# Interface substitutions in a minibinder against 2-amino-4-hydroxy-6-hydroxymethyldihydropteridine pyrophosphokinase

The target was 2-amino-4-hydroxy-6-hydroxymethyldihydropteridine pyrophosphokinase from Bacteroidaceae.

Target sequence: MKTKHRCIICLGSNTESEHHMNWAEEILSDLFPKMRWGEIVETAPEGTETTTSYLNRAAVVETDMGFEDIKILFKDIERKCGRTPEGKQKGIIPLDIDLLVFDMEVIKPADMEKNYVKQALNTLSEQADYTSFTYPSRV

Starting binder: SELEKIIRMAFAIIADFEVEQVPDFPKNSPSYKEIQSAFLNGEISKEEFYRLVEEEIEKFKEEQKQ

Co-folded model of the target and the binder:
Amino acid sequence: MKTKHRCIICLGSNTESEHHMNWAEEILSDLFPKMRWGEIVETAPEGTETTTSYLNRAAVVETDMGFEDIKILFKDIERKCGRTPEGKQKGIIPLDIDLLVFDMEVIKPADMEKNYVKQALNTLSEQADYTSFTYPSRV
Amino acid sequence: SELEKIIRMAFAIIADFEVEQVPDFPKNSPSYKEIQSAFLNGEISKEEFYRLVEEEIEKFKEEQKQ
């Protein structure tokens, strides 16, 4: 009998980013049937002389996979999407999948303070349909 | 903390997905809403929250056998 884990993840891409984000959504949703996605957010670069389309998206996942197996899986998916050490050195990120929270443990506390992570996480909260509750909290 | 509230919200979303897989489950019932509120307000742990959600599902399924 496997223990169930709940995780918060954040995806990022700066190369064919809409295509890669859609591809990743399809792959991950097939692998994790208990998964809920936030909205894609676009980060505007400061300075604006060159514009890089950088997209992020948060999700919440329930799985019986352990922490290390999840990290291995995410690295494999990143590699299949075209991540290479050479591309990373040049700032080319076809897909990053970051594990932010595992169970109640914050894995990347510095990342949780970044504006683009907060924006992505807030789309999860905004999509939670608390306005559809027929009985607003009387408590 | 603001971070903890966001984490609890995200985990409540997963529980909503689970109950939506149960046909006719009364997700708007006072008993289910009370469980959600307790978790979102930090009154119960993640483990207790999911245990109570499973109990509500099992109770509903037993009532359907009547």

All structures and outcomes were computed rather than measured, with each effect judged by comparing predicted interfaces.

## The first helix and its flanking contacts

Trial 1 made the swaps F11D/E18N in the starting binder, the initial baseline. Binder Phe11 had rested against target Arg6, Cys7, Ile8, Val60, Asp103 and Met104, while Glu18 lay near the like-charged target Glu62. The variant ranked worse. Asp11 kept only Arg6, now through a salt bridge, the binder shifted, and its Ile7 lost its hydrophobic partners. A carboxylate probably suited this largely nonpolar patch poorly, although neither swap was tested alone.

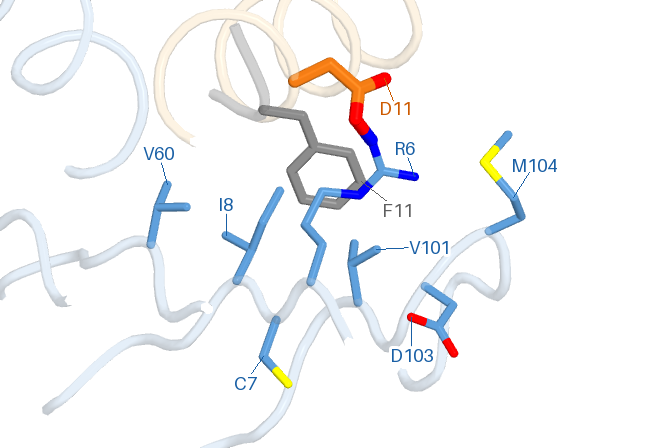
F11D, with the old side chain gray, the new one orange and target residues, including Arg6, Ile8, Val60 and Met104, blue. Here and below, any dashes link polar atoms that lie close in one sampled model; only those that persist from model to model count as bonds in the text.

Trial 2, F17Y, added a hydroxyl to a first-helix ring that touched target Pro33, Lys34 and Arg36. The predicted effect was negative. Tyr17 hydrogen-bonded to the Pro33 backbone, but binder Ile13 and Ile14 lost target Ala128 and Val61, respectively. Accommodating the hydroxyl may have loosened the neighboring packing.

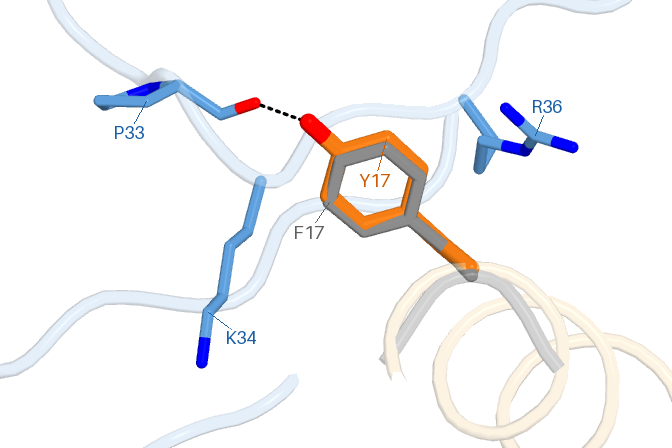
F17Y beside target Pro33, Lys34 and Arg36.

In trial 3, I13W/I14F enlarged adjacent first-helix residues. Ile13 had contacted target Arg36, Val60, Leu124 and Ala128, and Ile14 had met target Val60, Val61 and Glu62. The calculation strongly disfavored the pair. The binder could not be placed reliably, perhaps because the rings together were too bulky.

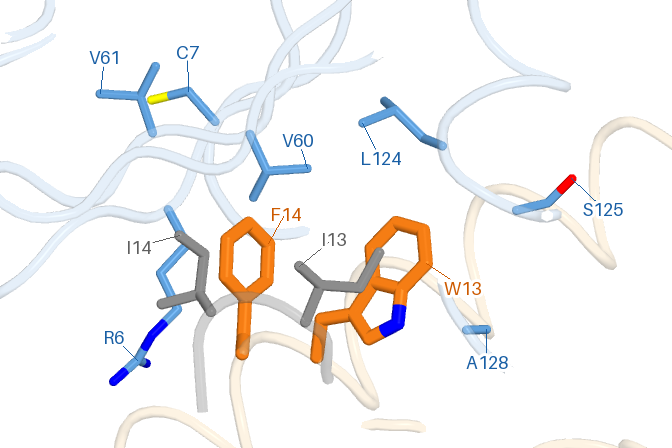
I13W/I14F with target Arg6, Val60, Val61, Leu124 and Ala128.

Trial 4 introduced M9Y/Y50D. First-helix Met9 had touched target Ser125 and Tyr130, and third-helix Tyr50 had leaned on target Arg6. These swaps were predicted to impair binding. Tyr9 exchanged Ser125 for target Phe133, and Asp50 formed a salt bridge with Arg6. Those contacts offered no clear explanation.

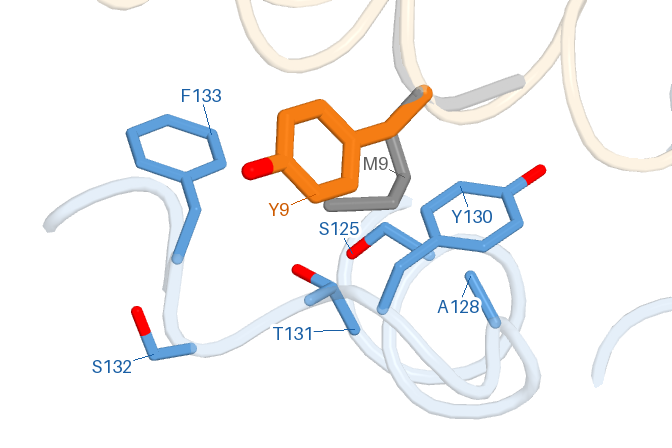
M9Y near target Ser125, Tyr130 and Phe133.

Trial 5, F17V/L40A, shortened both Phe17, which lay against target Pro33, Lys34 and Arg36, and second-helix Leu40, which met target Tyr130. It ranked far worse. No dependable placement emerged, possibly because too much nonpolar surface was removed at once.

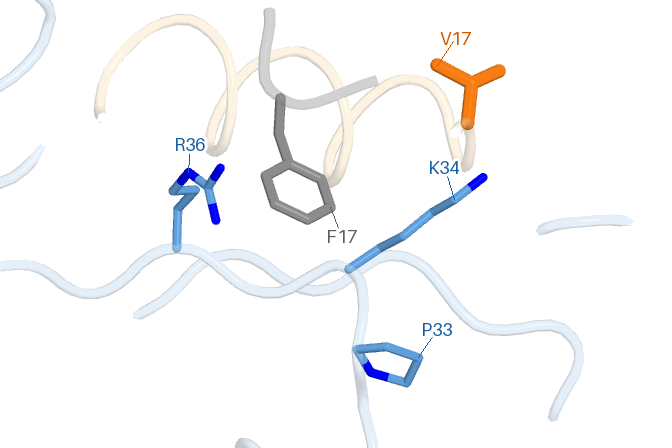
F17V, overlaid on the baseline pose, with target Pro33, Lys34 and Arg36.

Trial 6 tested Y50D alone, replacing the ring beside target Arg6. The ranking was essentially unchanged. Asp50 again paired with Arg6, while binder Glu20 lost its salt bridge to target Arg36, so gain and loss may have cancelled. This pointed to M9Y as the likelier liability in trial 4.

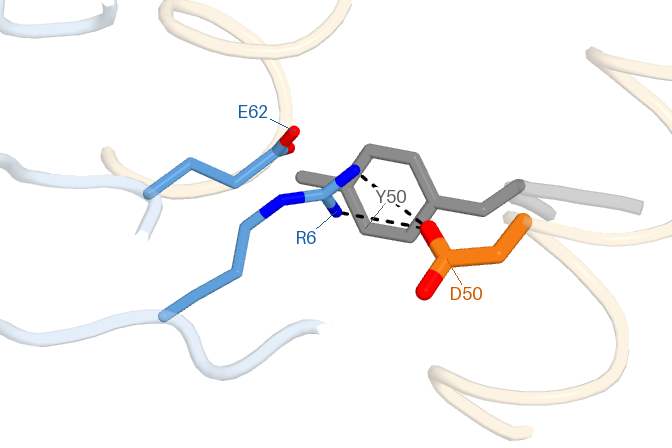
Y50D with target Arg6 and Glu62.

Trial 7 applied M9I/F17E to the methionine touching target Ser125 and Tyr130 and the ring touching target Pro33, Lys34 and Arg36. The pair was predicted to destabilize the complex. Ile9 retained the methionine's partners, whereas Glu17 made only a salt bridge with Arg36. An ion pair may have been a poor substitute for aromatic packing, though the swaps were not separated.

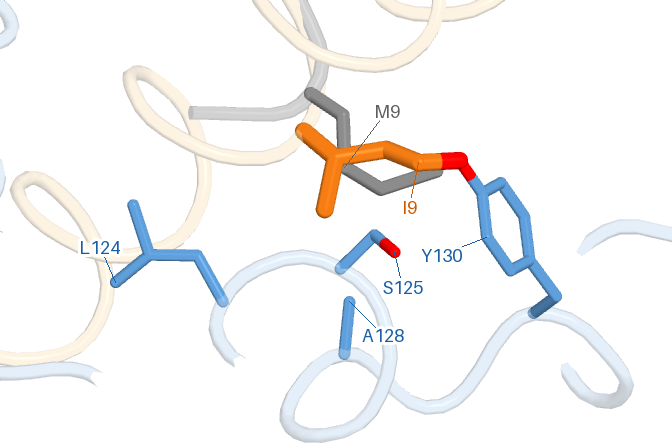
M9I near target Leu124, Ser125, Ala128 and Tyr130.

## The target strands around Val60 and Arg6

Trial 8 made I14T/K33R. Ile14 had covered target Val60, Val61 and Glu62, while second-helix Lys33 had no persistent partner. The calculation disfavored this variant. Thr14 touched only target Arg6, Arg33 remained free, and binder Phe11 lost target Cys7, Ile8 and Val60. Threonine was probably too small and polar for this surface.

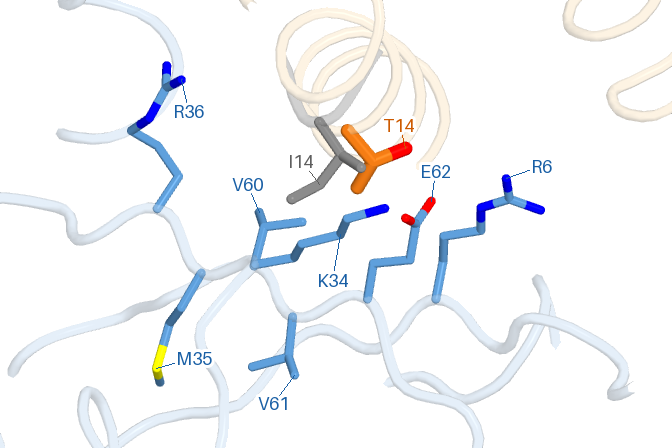
I14T with target Arg6, Val60, Val61 and Glu62.

Trial 9, I14L/Y50F, changed the same strand-facing isoleucine and removed the hydroxyl from the ring beside target Arg6. It ranked better and became the baseline. Leu14 kept target Val60, Val61 and Glu62 and also reached Arg6, which Phe50 still touched. Leucine's different branching and the less polar ring may have fitted around the arginine's aliphatic stem, but neither swap could be credited alone.

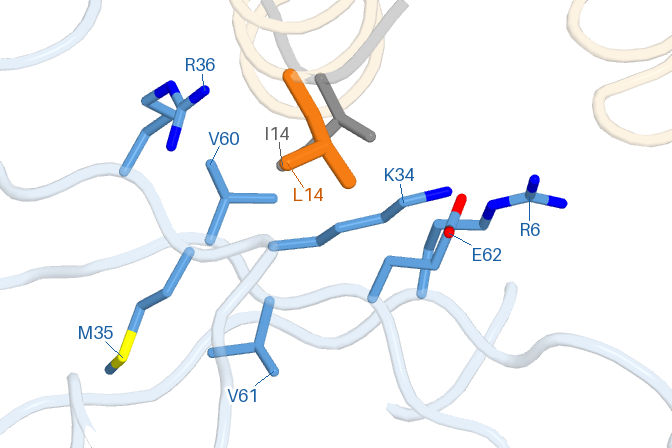
I14L with target Arg6, Val60, Val61 and Glu62.

## The target surfaces around Ala128 and Met104

Trial 10 introduced M9Q/F50D. In this baseline, Met9 contacted target Ser125, Tyr130 and Phe133, and Phe50 contacted target Arg6. The predicted effect was negative. Gln9 only grazed the methionine's partners, Asp50 paired with Arg6, and binder Leu40 lost Phe133. The salt bridge apparently did not make up for the reduced packing.

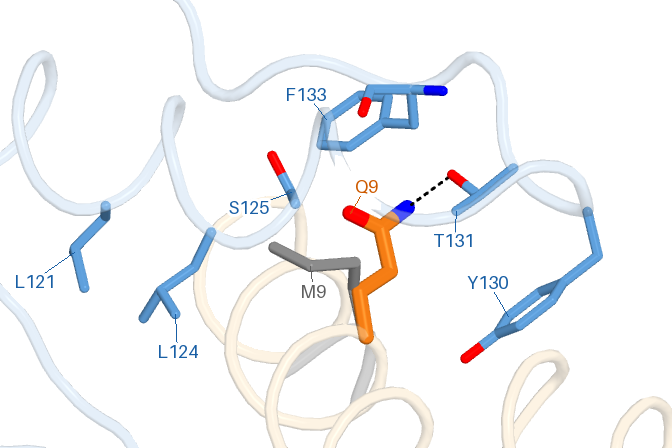
M9Q near target Ser125, Tyr130 and Phe133.

In trial 11, I7V/F11Y altered first-helix Ile7, seated on target Ile8, Val101 and Met104, and Phe11, on the adjoining patch around target Arg6 and Val60. The calculation showed no clear preference. The binder shifted, bringing Val7 to target Val106 and Met112 and letting Tyr11 hydrogen-bond to the Met104 backbone. New contacts, including a salt bridge from binder Glu2 to target Lys118, may have offset those lost.

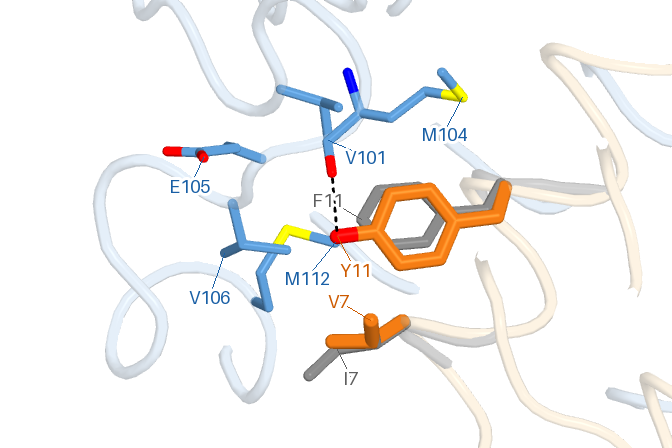
I7V/F11Y near target Met104, Val106 and Met112, with the baseline binder overlaid on the new pose.

Trial 12 introduced M9Q/Q36R. Met9 had touched target Ser125, Tyr130 and Phe133, and second-helix Gln36 had hydrogen-bonded to Tyr130. The pair was predicted to improve binding and was carried forward. Gln9 settled against target Ser125 and Ala128, binder Arg36 hydrogen-bonded to the Ala128 backbone, and contacts with Tyr130 were shed. Arginine plausibly suited the exposed carbonyls near the end of this target helix. Given trial 10, the value of Gln9 may have depended on its companion swap.

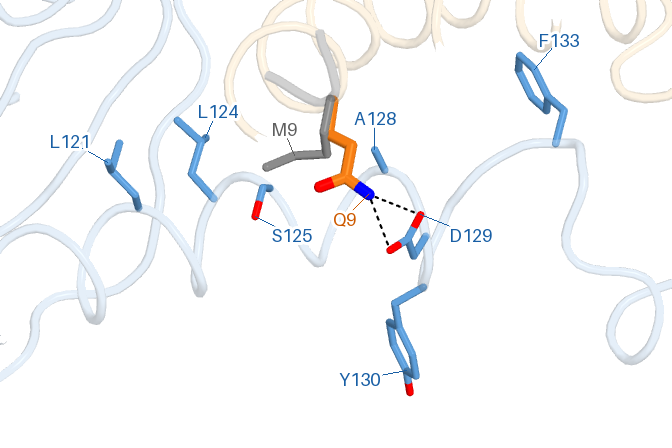
M9Q near target Ser125, Ala128, Tyr130 and Phe133.

## The binder's loop and its contacts with target Arg6, Met104 and Ala128

Trial 13, E20A/F50Y, replaced first-helix Glu20, by then without a stable partner, and restored the hydroxyl on the ring touching target Arg6. The predicted effect was strongly negative. Ala20 remained unengaged, Tyr50 still met Arg6, and binder Glu18 gained a salt bridge to target Lys34. The contacts did not explain the large drop.

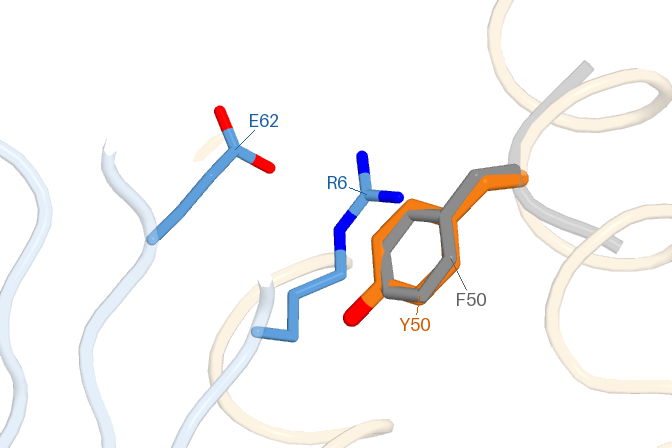
F50Y with target Arg6 and Glu62.

Trial 14 made D24G at a binder loop position with no lasting target contact. It ranked about level with the baseline. Gly24 was likewise unengaged, and although the binder adopted a different pose, the local contacts gave no reason why.

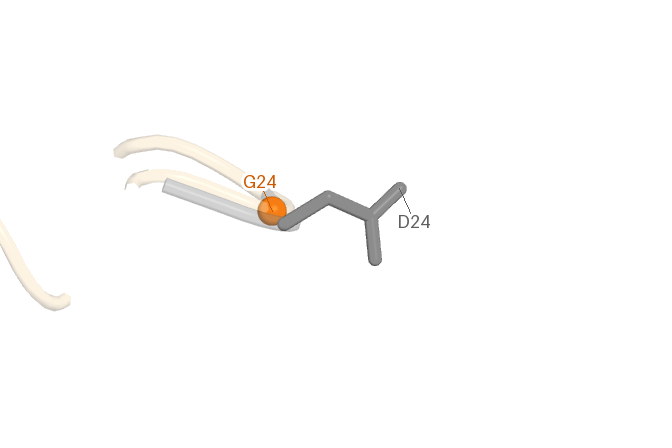
D24G, with the baseline binder overlaid on the new pose and no target residue close enough to draw.

In trial 15, R8L replaced a first-helix arginine lying against target Met104. The predicted effect was neutral. Leu8 preserved that contact, while binder Leu3 lost target Val106. An aliphatic surface, with or without a charge, seemed sufficient here.

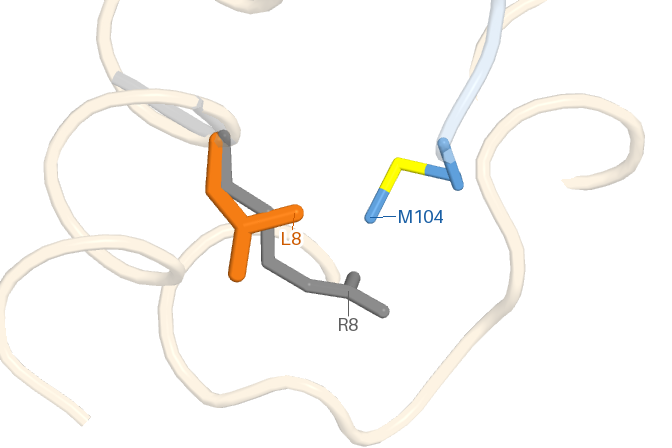
R8L beside target Met104.

Trial 16, R36K/F50Y, changed the binder arginine bonded to the backbone of target Ala128 and the ring against target Arg6. The variant ranked worse. Lys36 lost the hydrogen bond and merely brushed target Asp129 and Tyr130, while Tyr50 kept Arg6. Lysine may have lacked the guanidinium group's reach, but F50Y, shared with trial 13, could also have been responsible.

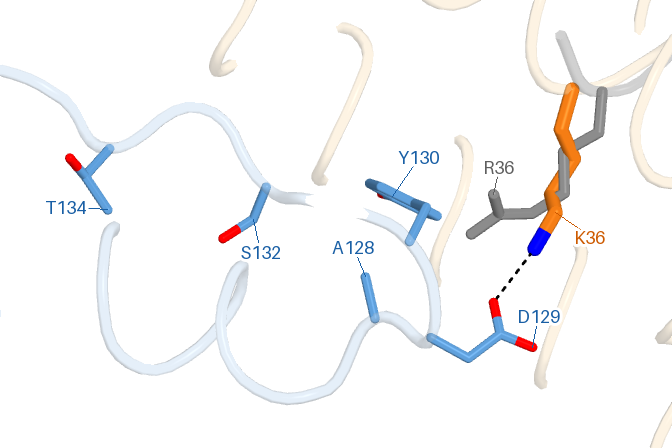
R36K near target Ala128, Asp129, Tyr130 and Thr134.

Trial 17 applied I7K/F50H to the isoleucine on target Ile8, Val101 and Met104 and the phenylalanine on target Arg6. Predicted binding was about the same. In a different pose, Lys7 touched target Val106 and His50 had no regular partner. The tie therefore did not show that the original arrangement tolerated these polar residues.

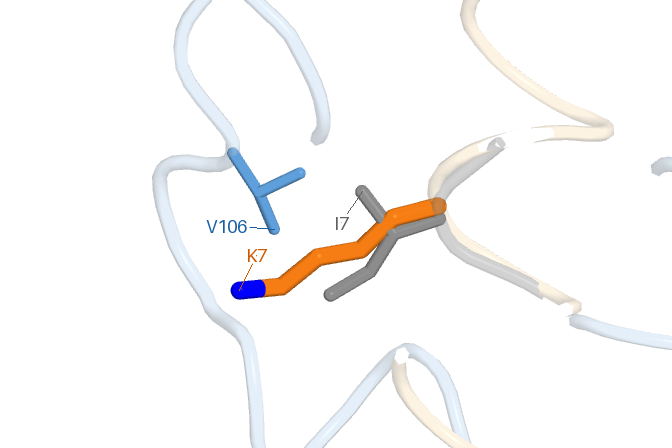
I7K beside target Val106, with the baseline binder overlaid on the new pose.

Trial 18 made F11Y/N28S. Phe11 had occupied the patch that included target Arg6, Ile8, Val60 and Met104, whereas Asn28, in the binder's loop, made no sustained contact. The calculation disfavored the pair. Ser28 stayed free, the pose changed, and Tyr11 retained only Met104, bonding to its backbone as in trial 11. The hydroxyl probably drew the ring off its nonpolar seat in both cases, with less compensation here.

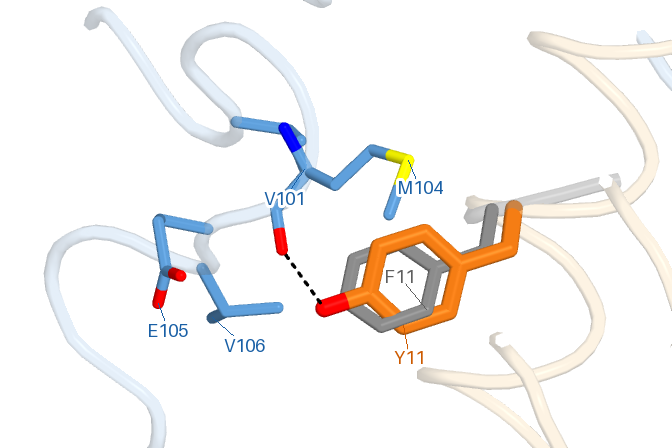
F11Y near target Val101, Met104 and Val106, with the baseline binder overlaid on the new pose.

Trial 19, K46A, shortened a third-helix lysine that touched target Met104, formed a salt bridge with target Asp103 and lay against the like-charged target Arg6. The swap was predicted to stabilize the complex and was kept. Ala46 touched only Met104, while binder Asp16 gained a hydrogen bond to target Thr131 and contact with target Phe133. Relief of repulsion from Arg6, perhaps aided by these distant gains, appeared to outweigh the lost salt bridge.

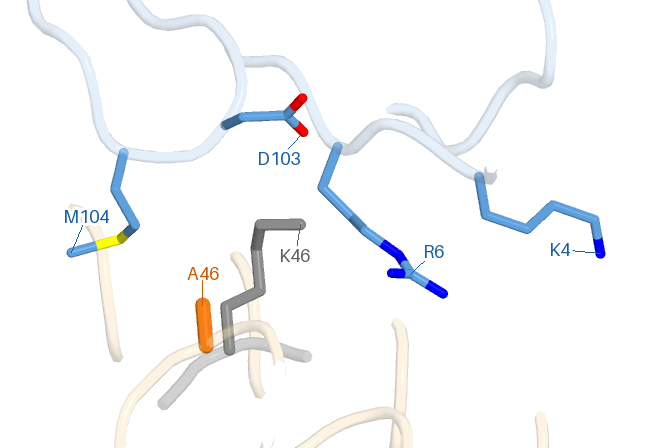
K46A with target Lys4, Arg6, Asp103 and Met104.

## The whole interface

The best design carried M9Q/I14L/Q36R/K46A/Y50F. It ranked far better than the starting binder, and its interface was predicted with confidence.

Final binder: SELEKIIRQAFAILADFEVEQVPDFPKNSPSYKEIRSAFLNGEISAEEFFRLVEEEIEKFKEEQKQ

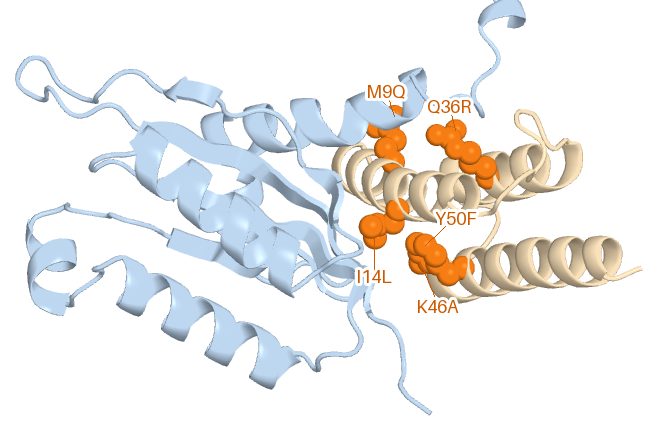
The final complex, with the target pale blue, the binder pale orange and side chains that differ from the start as orange spheres.

The predictions favored a hydrophobic first-helix face, with binder Ile7, Ala10, Phe11, Ile13 and Leu14 covering target Ile8, Val60, Val101, Met104 and Leu124, and Phe17 resting on target Arg36. Beside target Arg6, they favored alanine over lysine at binder position 46, and Leu14 together with Phe50. Near target Ala128, they favored the polar binder pair Gln9 and Arg36, with the arginine donating a hydrogen bond to the backbone. Of the retained swaps, only K46A was tested alone.

The calculation disfavored tyrosine at binder position 17 and probably at 9. It also disfavored, within paired swaps, acidic residues at 11 or 17, threonine at 14, lysine at 36 and a return to tyrosine at 50. The largest predicted penalties came from I13W/I14F, F17V/L40A and E20A/F50Y. Overall, the predictions favored preserving closely fitted nonpolar packing, and no variant that traded an aromatic contact for a salt bridge ranked better.